Sequence and binding in a minibinder against a phosphate transport regulator

The target is a phosphate transport regulator from Acidobacteriota.

Target sequence: MAMIPRDEKFYELFLEQADCVHDASKKLVSLLEEFEDVQKRVTEIEFLEHRGDQLTHTVMMRLNKTFITPFDREDIHALSSALDDVLDLIDGVASRMITYKVKETTPGARQLAKVIQHGSEILLKAITELSKPAKLLEYCRQLKQLEVEGDRIKANCVGKLFEDDMDPIEVIKWKEIYEVLEGTTDKIEDVANILETVLLKST

Starting binder: MARRLRAFRRASPRLRRLIAGYVYEFARVYRVYLSGPSSPRWRRKYYRFIELDAAEAFDLMETRGLSPEEAAKEVYS

Folding the sequences together gives this model.
């Protein structure tokens, strides 16, 4: 039924996963910046997480039934898992807007969401050229820099939580939310590390 | 896939547990999903995947007359 050769199917699935991540990251920025129709926007991100879940399942089932793969089976599994983890973390931030009963977002959260969106865009570009790499190492370098930026922003945001007589409950909520946001940038870097490994093994 | 999942969920709880048990064991033995979950959230997805595969196994039991164990093994063949 598919018109695509078997080995290209994995690359197409990775592209669909990365596209879901990029879409979810854009919706996350919109959610945190506008903070209107929150339940609807959170539900939209949840839908993307469900689609990513199905894509991951498809990769794993195909991997199990495919004798010859385009690159190391362990790396295919790791790449698909890490892409799914990025999407899960984005959904985790969105769902916490509801479960933690957040009334308004912070400048730091909006900054971290923009870093995530920028990283997700670069990640999509990297995945797009994985089958025929050209700028892959440069994209991976950029993703590593974005994780450094994310860590720095998170450290500043967490530090501010302890500067005033802030409600301890709000400190707990926002410390956890900042950790998930920064953790998303860290997971994006993990994908970059997997891509580098795939490239080095192919040379 | 949605039809198979709905049909599976309508089966008796005992049959569902039996099929899911075999599917879980074969998925583990063949290492279909377990090369490195990185978070507790991955474990939740793992169980979602097992249910989808159990639903496929249930369909194989009905369409090909396989036993629960045979159907579960066939899902991963």

Every structure and binding effect described here is computed, and none is measured.

Problem: How does Arg41Asn/Leu52Met/Glu56Gln, all in the binder's fourth helix, compare with the starting design?

Solution: Predicted affinity rises, and this mutant becomes the incumbent, the best design so far. Asn41 replaces a salt bridge to target Asp88 with a hydrogen bond, Met52 lies against target His57 as leucine did, and position 56 makes no lasting contact. Binder Tyr76 loses a backbone hydrogen bond to target Asn64. These contacts do not explain the gain, and no single mutation can be credited.

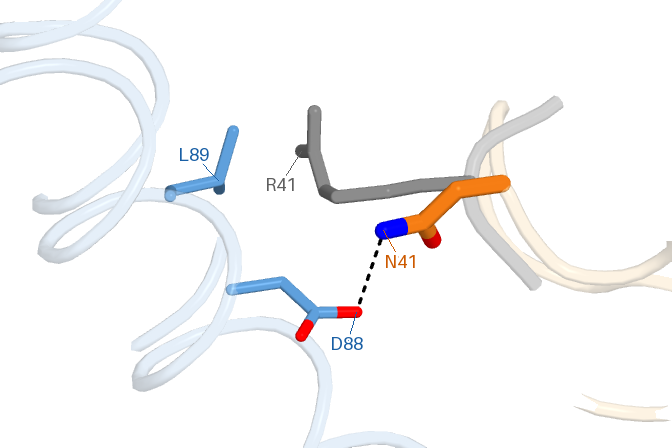
Arg41Asn near target Asp88 and Leu89, with the old side chain gray, the new one orange and target residues blue. The close-ups each come from a single predicted structure, whose polar contacts are dashed; some don't hold up in repeat predictions, and the text doesn't count them.

Problem: What does Val32Phe/Leu34Phe/Phe49Glu do to the incumbent?

Solution: It is predicted to be severely deleterious, and no reliable complex emerges. In the third helix, Val32 rested on target Asn64 and Leu34 grazed target His77, while Phe49 in the fourth covered target Thr56 and His57. Trading that ring for a carboxylate near target Asp53 may be costly, though the added bulk at 32 and 34 could also matter.

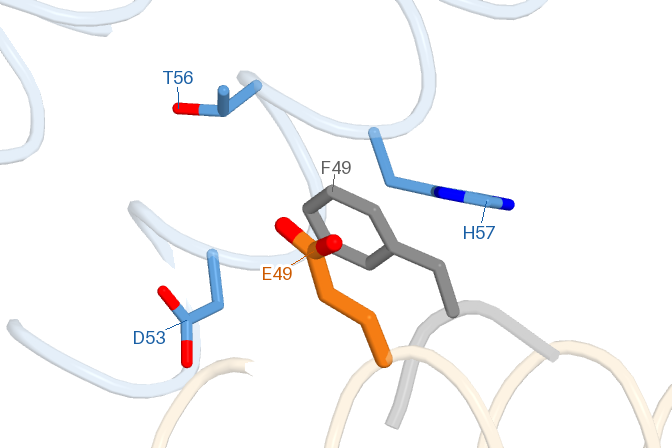
Phe49Glu with target Asp53, Thr56 and His57.

Problem: How does Phe49Tyr fare?

Solution: It is predicted to be neutral, so the incumbent stays. The ring still meets target His57 but exchanges Thr56 for Asp53, to which it also hydrogen bonds. Binder Leu34 settles against target His77. Keeping an aromatic ring probably preserves most of what this position offers.

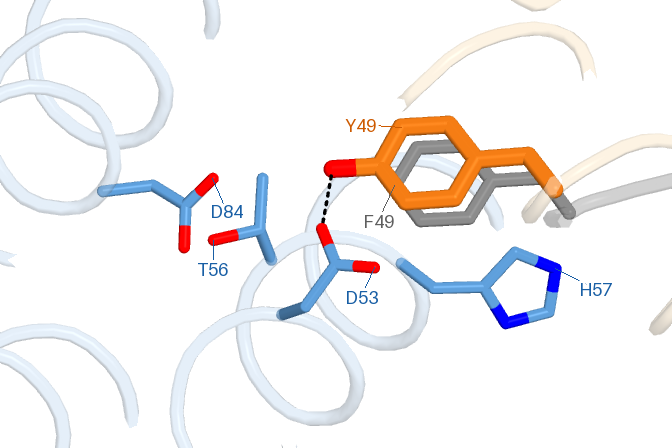
Phe49Tyr with target Asp53, Thr56, His57 and Asp84.

Problem: What follows from Ser35His in the third helix?

Solution: Predicted affinity is essentially unchanged, and the mutation is not kept. Both side chains only brush target His77, so the larger ring seems to find nothing more to grip.

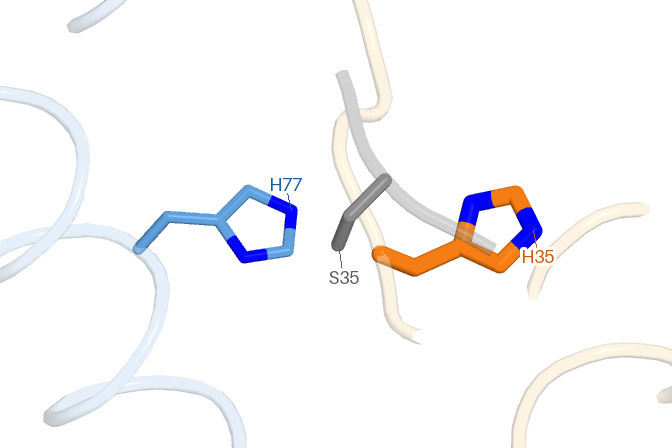
Ser35His beside target His77.

Problem: What is expected of Ser35Arg/Met52Glu/Phe58Leu?

Solution: It is expected to hurt. Arg35 loses the faint contact with target His77, and position 58 stays off the interface. Yet Glu52 adds a hydrogen bond to target His57, binder Leu34 gains packing and a backbone hydrogen bond at His77, and Tyr76 recovers its bond to Asn64. The contacts leave this setback unexplained.

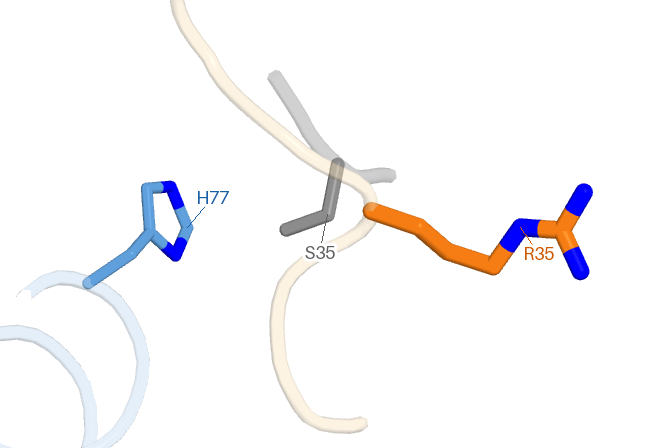
Ser35Arg beside target His77.

Problem: How does Leu34Phe/Ser35Ala/Arg44Tyr compare with the incumbent?

Solution: Predicted affinity falls. Phe34 goes beyond leucine's light touch, packing against target His77 and forming a backbone hydrogen bond with it. Ala35 grazes that histidine as serine did, and position 44 has no stable partner either way. The cause is unclear, but closer contact with His77 does not guarantee a gain.

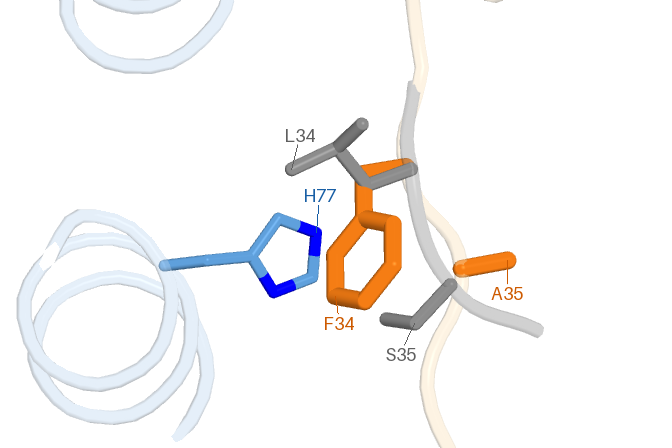
Ser35Ala and Leu34Phe beside target His77.

Problem: What happens with Val32Arg/Tyr33Lys/Phe49Tyr?

Solution: The mutant is predicted to impair binding greatly, and its placement on the target is uncertain. Val32 lay against target Asn64, and Tyr33 packed on target His57 and Met60 while hydrogen bonding to His57. Since Phe49Tyr alone is neutral, suspicion falls on the two flexible, charged side chains replacing this packing.

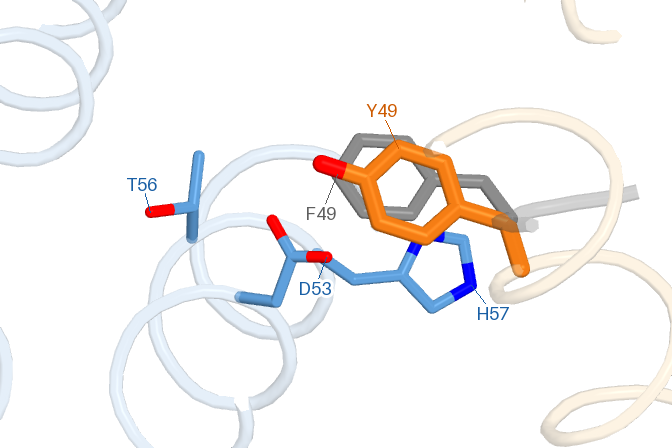
Phe49Tyr with target Asp53, Thr56 and His57.

Problem: What is the effect of Arg48His/Phe49Ile/Met52Gln, along the fourth helix?

Solution: It is predicted to be very damaging, with no dependable binding mode. Arg48 formed salt bridges with target Glu49 and Asp53, which a shorter, mostly uncharged histidine is unlikely to sustain. The residues packing on target Thr56 and His57 change too, so the blame cannot be apportioned.

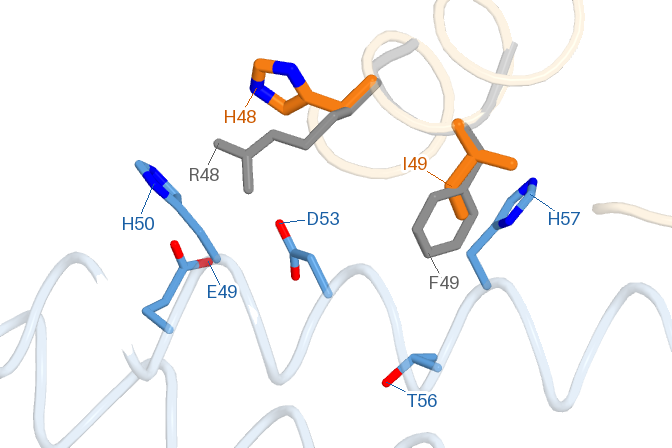
Phe49Ile and Arg48His, overlaid on the earlier design's pose, with target Glu49, His50, Asp53, Thr56 and His57.

Problem: What does Ala27Ser, in the loop before the third helix, do?

Solution: Predicted affinity rises sharply, making this the new incumbent. Alanine had no steady contact and serine merely grazes target Asn64, but the binder shifts its pose. Binder Arg28 gains a backbone hydrogen bond to Asn64, despite nearing the like-charged target Arg73, and Val29 packs against target Leu63. Val32 leaves Asn64, and Tyr33 leaves His57 and now lies on His77. The benefit probably comes from this reseating more than from serine's own contact.

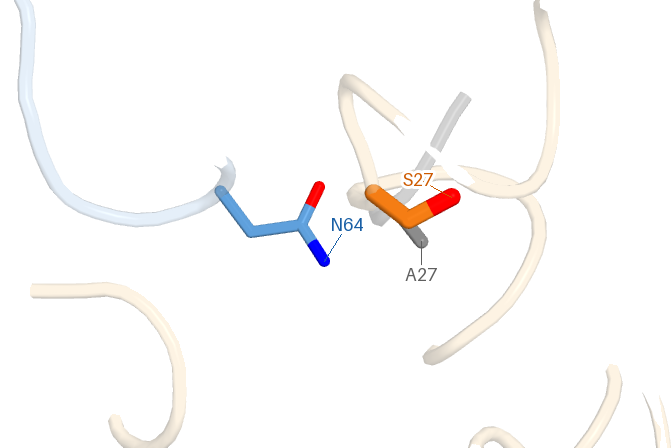
Ala27Ser near target Asn64, with the old binder overlaid on the new pose.

Problem: How does Tyr33Thr/Lys45Tyr/Val75Asp fare against this incumbent?

Solution: It is expected to hurt badly, and no trustworthy complex is found. Lys45 in the fourth helix bridged target Asp53, Asp84 and Asp88, and tyrosine has no charge to offer them. The mutant also removes the Tyr33 ring from target His77 and puts a charge where Val75 skimmed target Met61 and Lys65. Any of these could contribute.

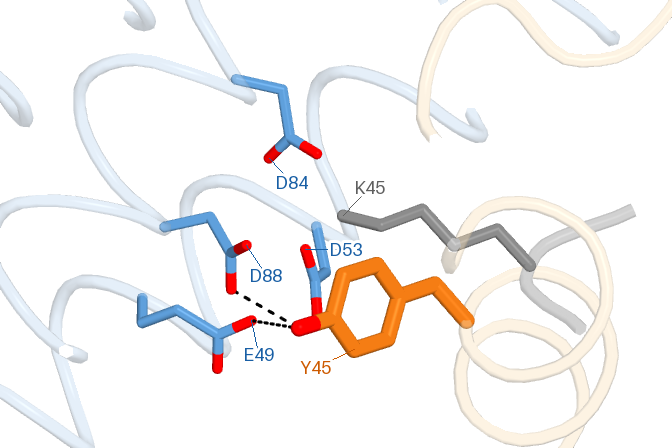
Lys45Tyr with target Glu49, Asp53, Asp84 and Asp88.

Problem: What comes of Val29Phe/Lys45His/Phe49Gln?

Solution: Predicted affinity falls steeply, leaving the pose unresolved. Val29 fitted against target Leu63 and Asn64, Lys45 paired with three aspartates, and Phe49 covered target Thr56, His57 and Met60. Crowding, lost charge and lost aromatic surface are all plausible causes.

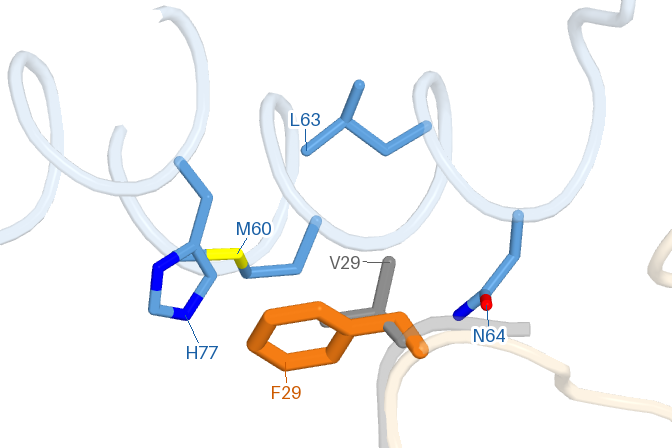
Val29Phe, overlaid on the earlier design's pose, with target Met60, Leu63, Asn64 and His77.

Problem: How does Arg4Ala in the first helix affect binding?

Solution: It is predicted to be tolerated, with no real gain, and the incumbent stands. Neither residue engages the target, which probably explains the indifference.

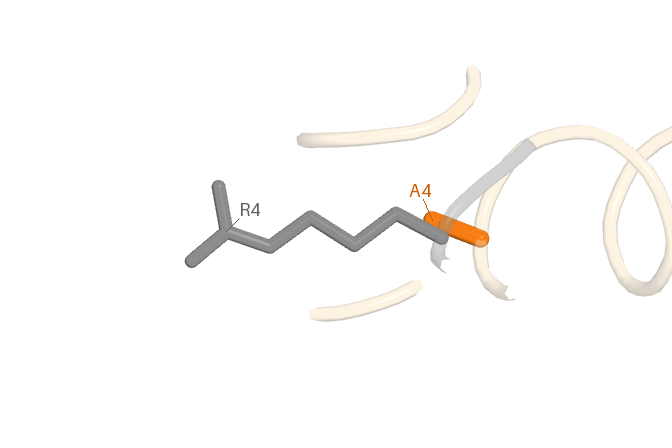
Arg4Ala, with no target residue near enough to draw.

Problem: What is predicted for Tyr76Trp in the fifth helix?

Solution: It is predicted to be strongly deleterious. Tryptophan keeps tyrosine's contact with target Asn64 and adds target Met61, but the binder's Asp53 loses its own packing on Met61. The larger ring may displace a neighbor in reaching that surface.

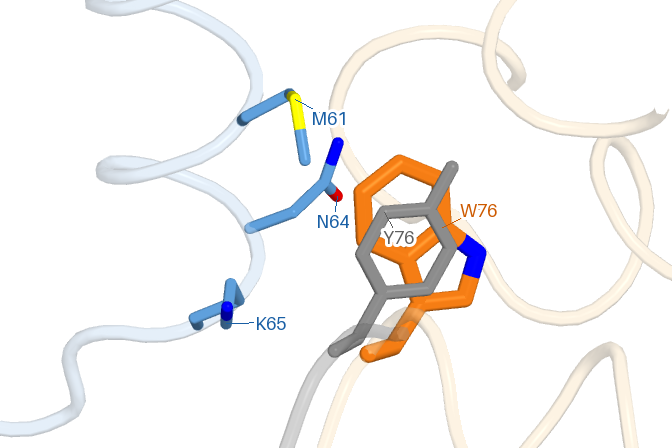
Tyr76Trp with target Met61, Asn64 and Lys65.

Problem: What does Ser27His do in the loop?

Solution: The model expects it to hurt considerably. Where serine only brushed target Asn64, histidine packs on Asn64 and Met60 and hydrogen bonds to the Met60 backbone. However, binder Val29 loses both its packing and its backbone bond to Asn64, and binder Asp53 leaves Met61. The ring appears to make its contacts at the expense of better ones.

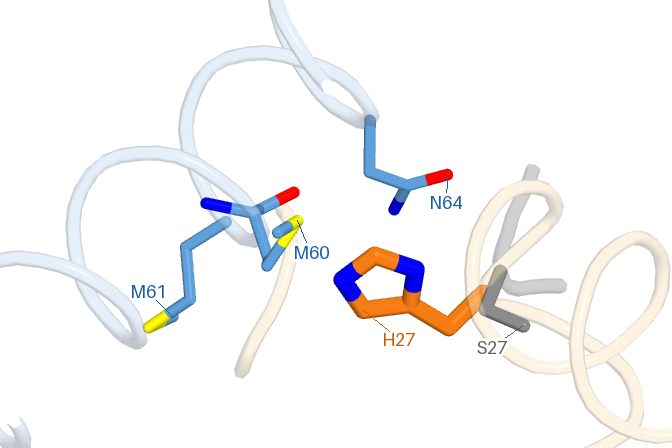
Ser27His with target Met60, Met61 and Asn64.

Problem: How does Phe49Tyr/Asp53Leu/Tyr76Leu compare?

Solution: It is predicted to impair binding severely, and the model cannot place it with confidence. Leucine cannot make the side-chain hydrogen bond that binder Asp53 can offer target His57, and Tyr76 no longer supplies a ring against target Asn64. Phe49Tyr was neutral earlier, but before the pose shifted, so it cannot be cleared here.

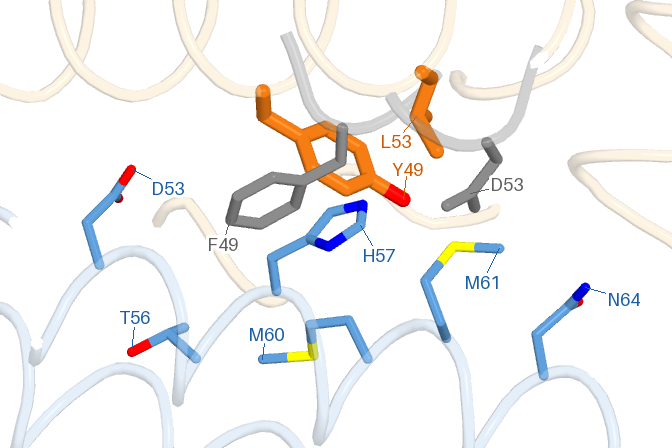
Phe49Tyr and Asp53Leu with target Asp53, Thr56, His57, Met60, Met61 and Asn64.

Problem: What is the effect of Arg4Ala/Ser38Ile/Asn41Arg?

Solution: It is predicted to be beneficial, and all three mutations are kept. Asn41 hardly reached target Asp88, whereas Arg41 forms salt bridges with Asp84, Asp85 and Asp88. Binder Lys45 gives up Asp88, and Tyr46 gains packing on target Met60. Position 4 and loop position 38 remain out of contact. Arginine's match to the acidic patch is the likeliest cause, although it is not tested alone.

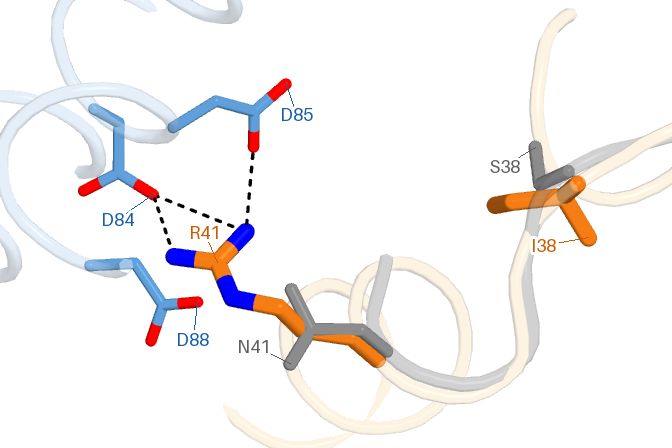
Asn41Arg and Ser38Ile with target Asp84, Asp85 and Asp88.

This last mutant is the best overall, with a confidently modelled interface and predicted binding far better than at the start. It carries Arg4Ala/Ala27Ser/Ser38Ile/Leu52Met/Glu56Gln, with position 41 back to its original arginine.

Final binder: MARALRAFRRASPRLRRLIAGYVYEFSRVYRVYLSGPISPRWRRKYYRFIEMDAAQAFDLMETRGLSPEEAAKEVYS

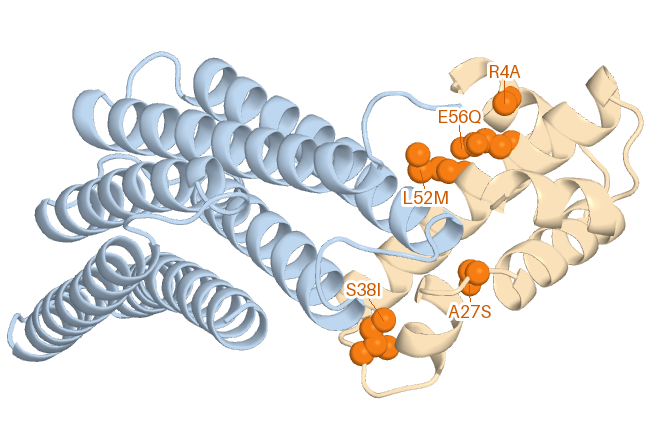
The final complex, with the target pale blue, the binder pale orange and side chains that differ from the start as orange spheres.

The predictions favor long, positively charged side chains at binder positions 41, 45 and 48, facing target Asp53, Asp84, Asp85 and Asp88. Alongside them they favor aromatic packing, with Phe49 on target Thr56, His57 and Met60, Trp42 on Thr56, Ser81 and Asp84, Tyr46 on Met60, and Tyr33 on His77. Binder Met52 and Asp53 complete the contact with His57 through packing and a hydrogen bond. Most of this evidence comes from combined mutations or the modelled structure, and Trp42 and Tyr46 are never varied.

Around target Met61, Leu63 and Asn64, fit appears to matter more than size. The predictions favor a small serine at binder position 27, the backbone hydrogen bonds of Arg28 and Val29 to Asn64, and Val75 and Tyr76 against Met61. They argue against histidine at 27, tryptophan at 76, and combinations that strip the positive charge from 45 or 48 or the ring from 33 or 49. An added contact is worth little in these models if it disrupts those already in place.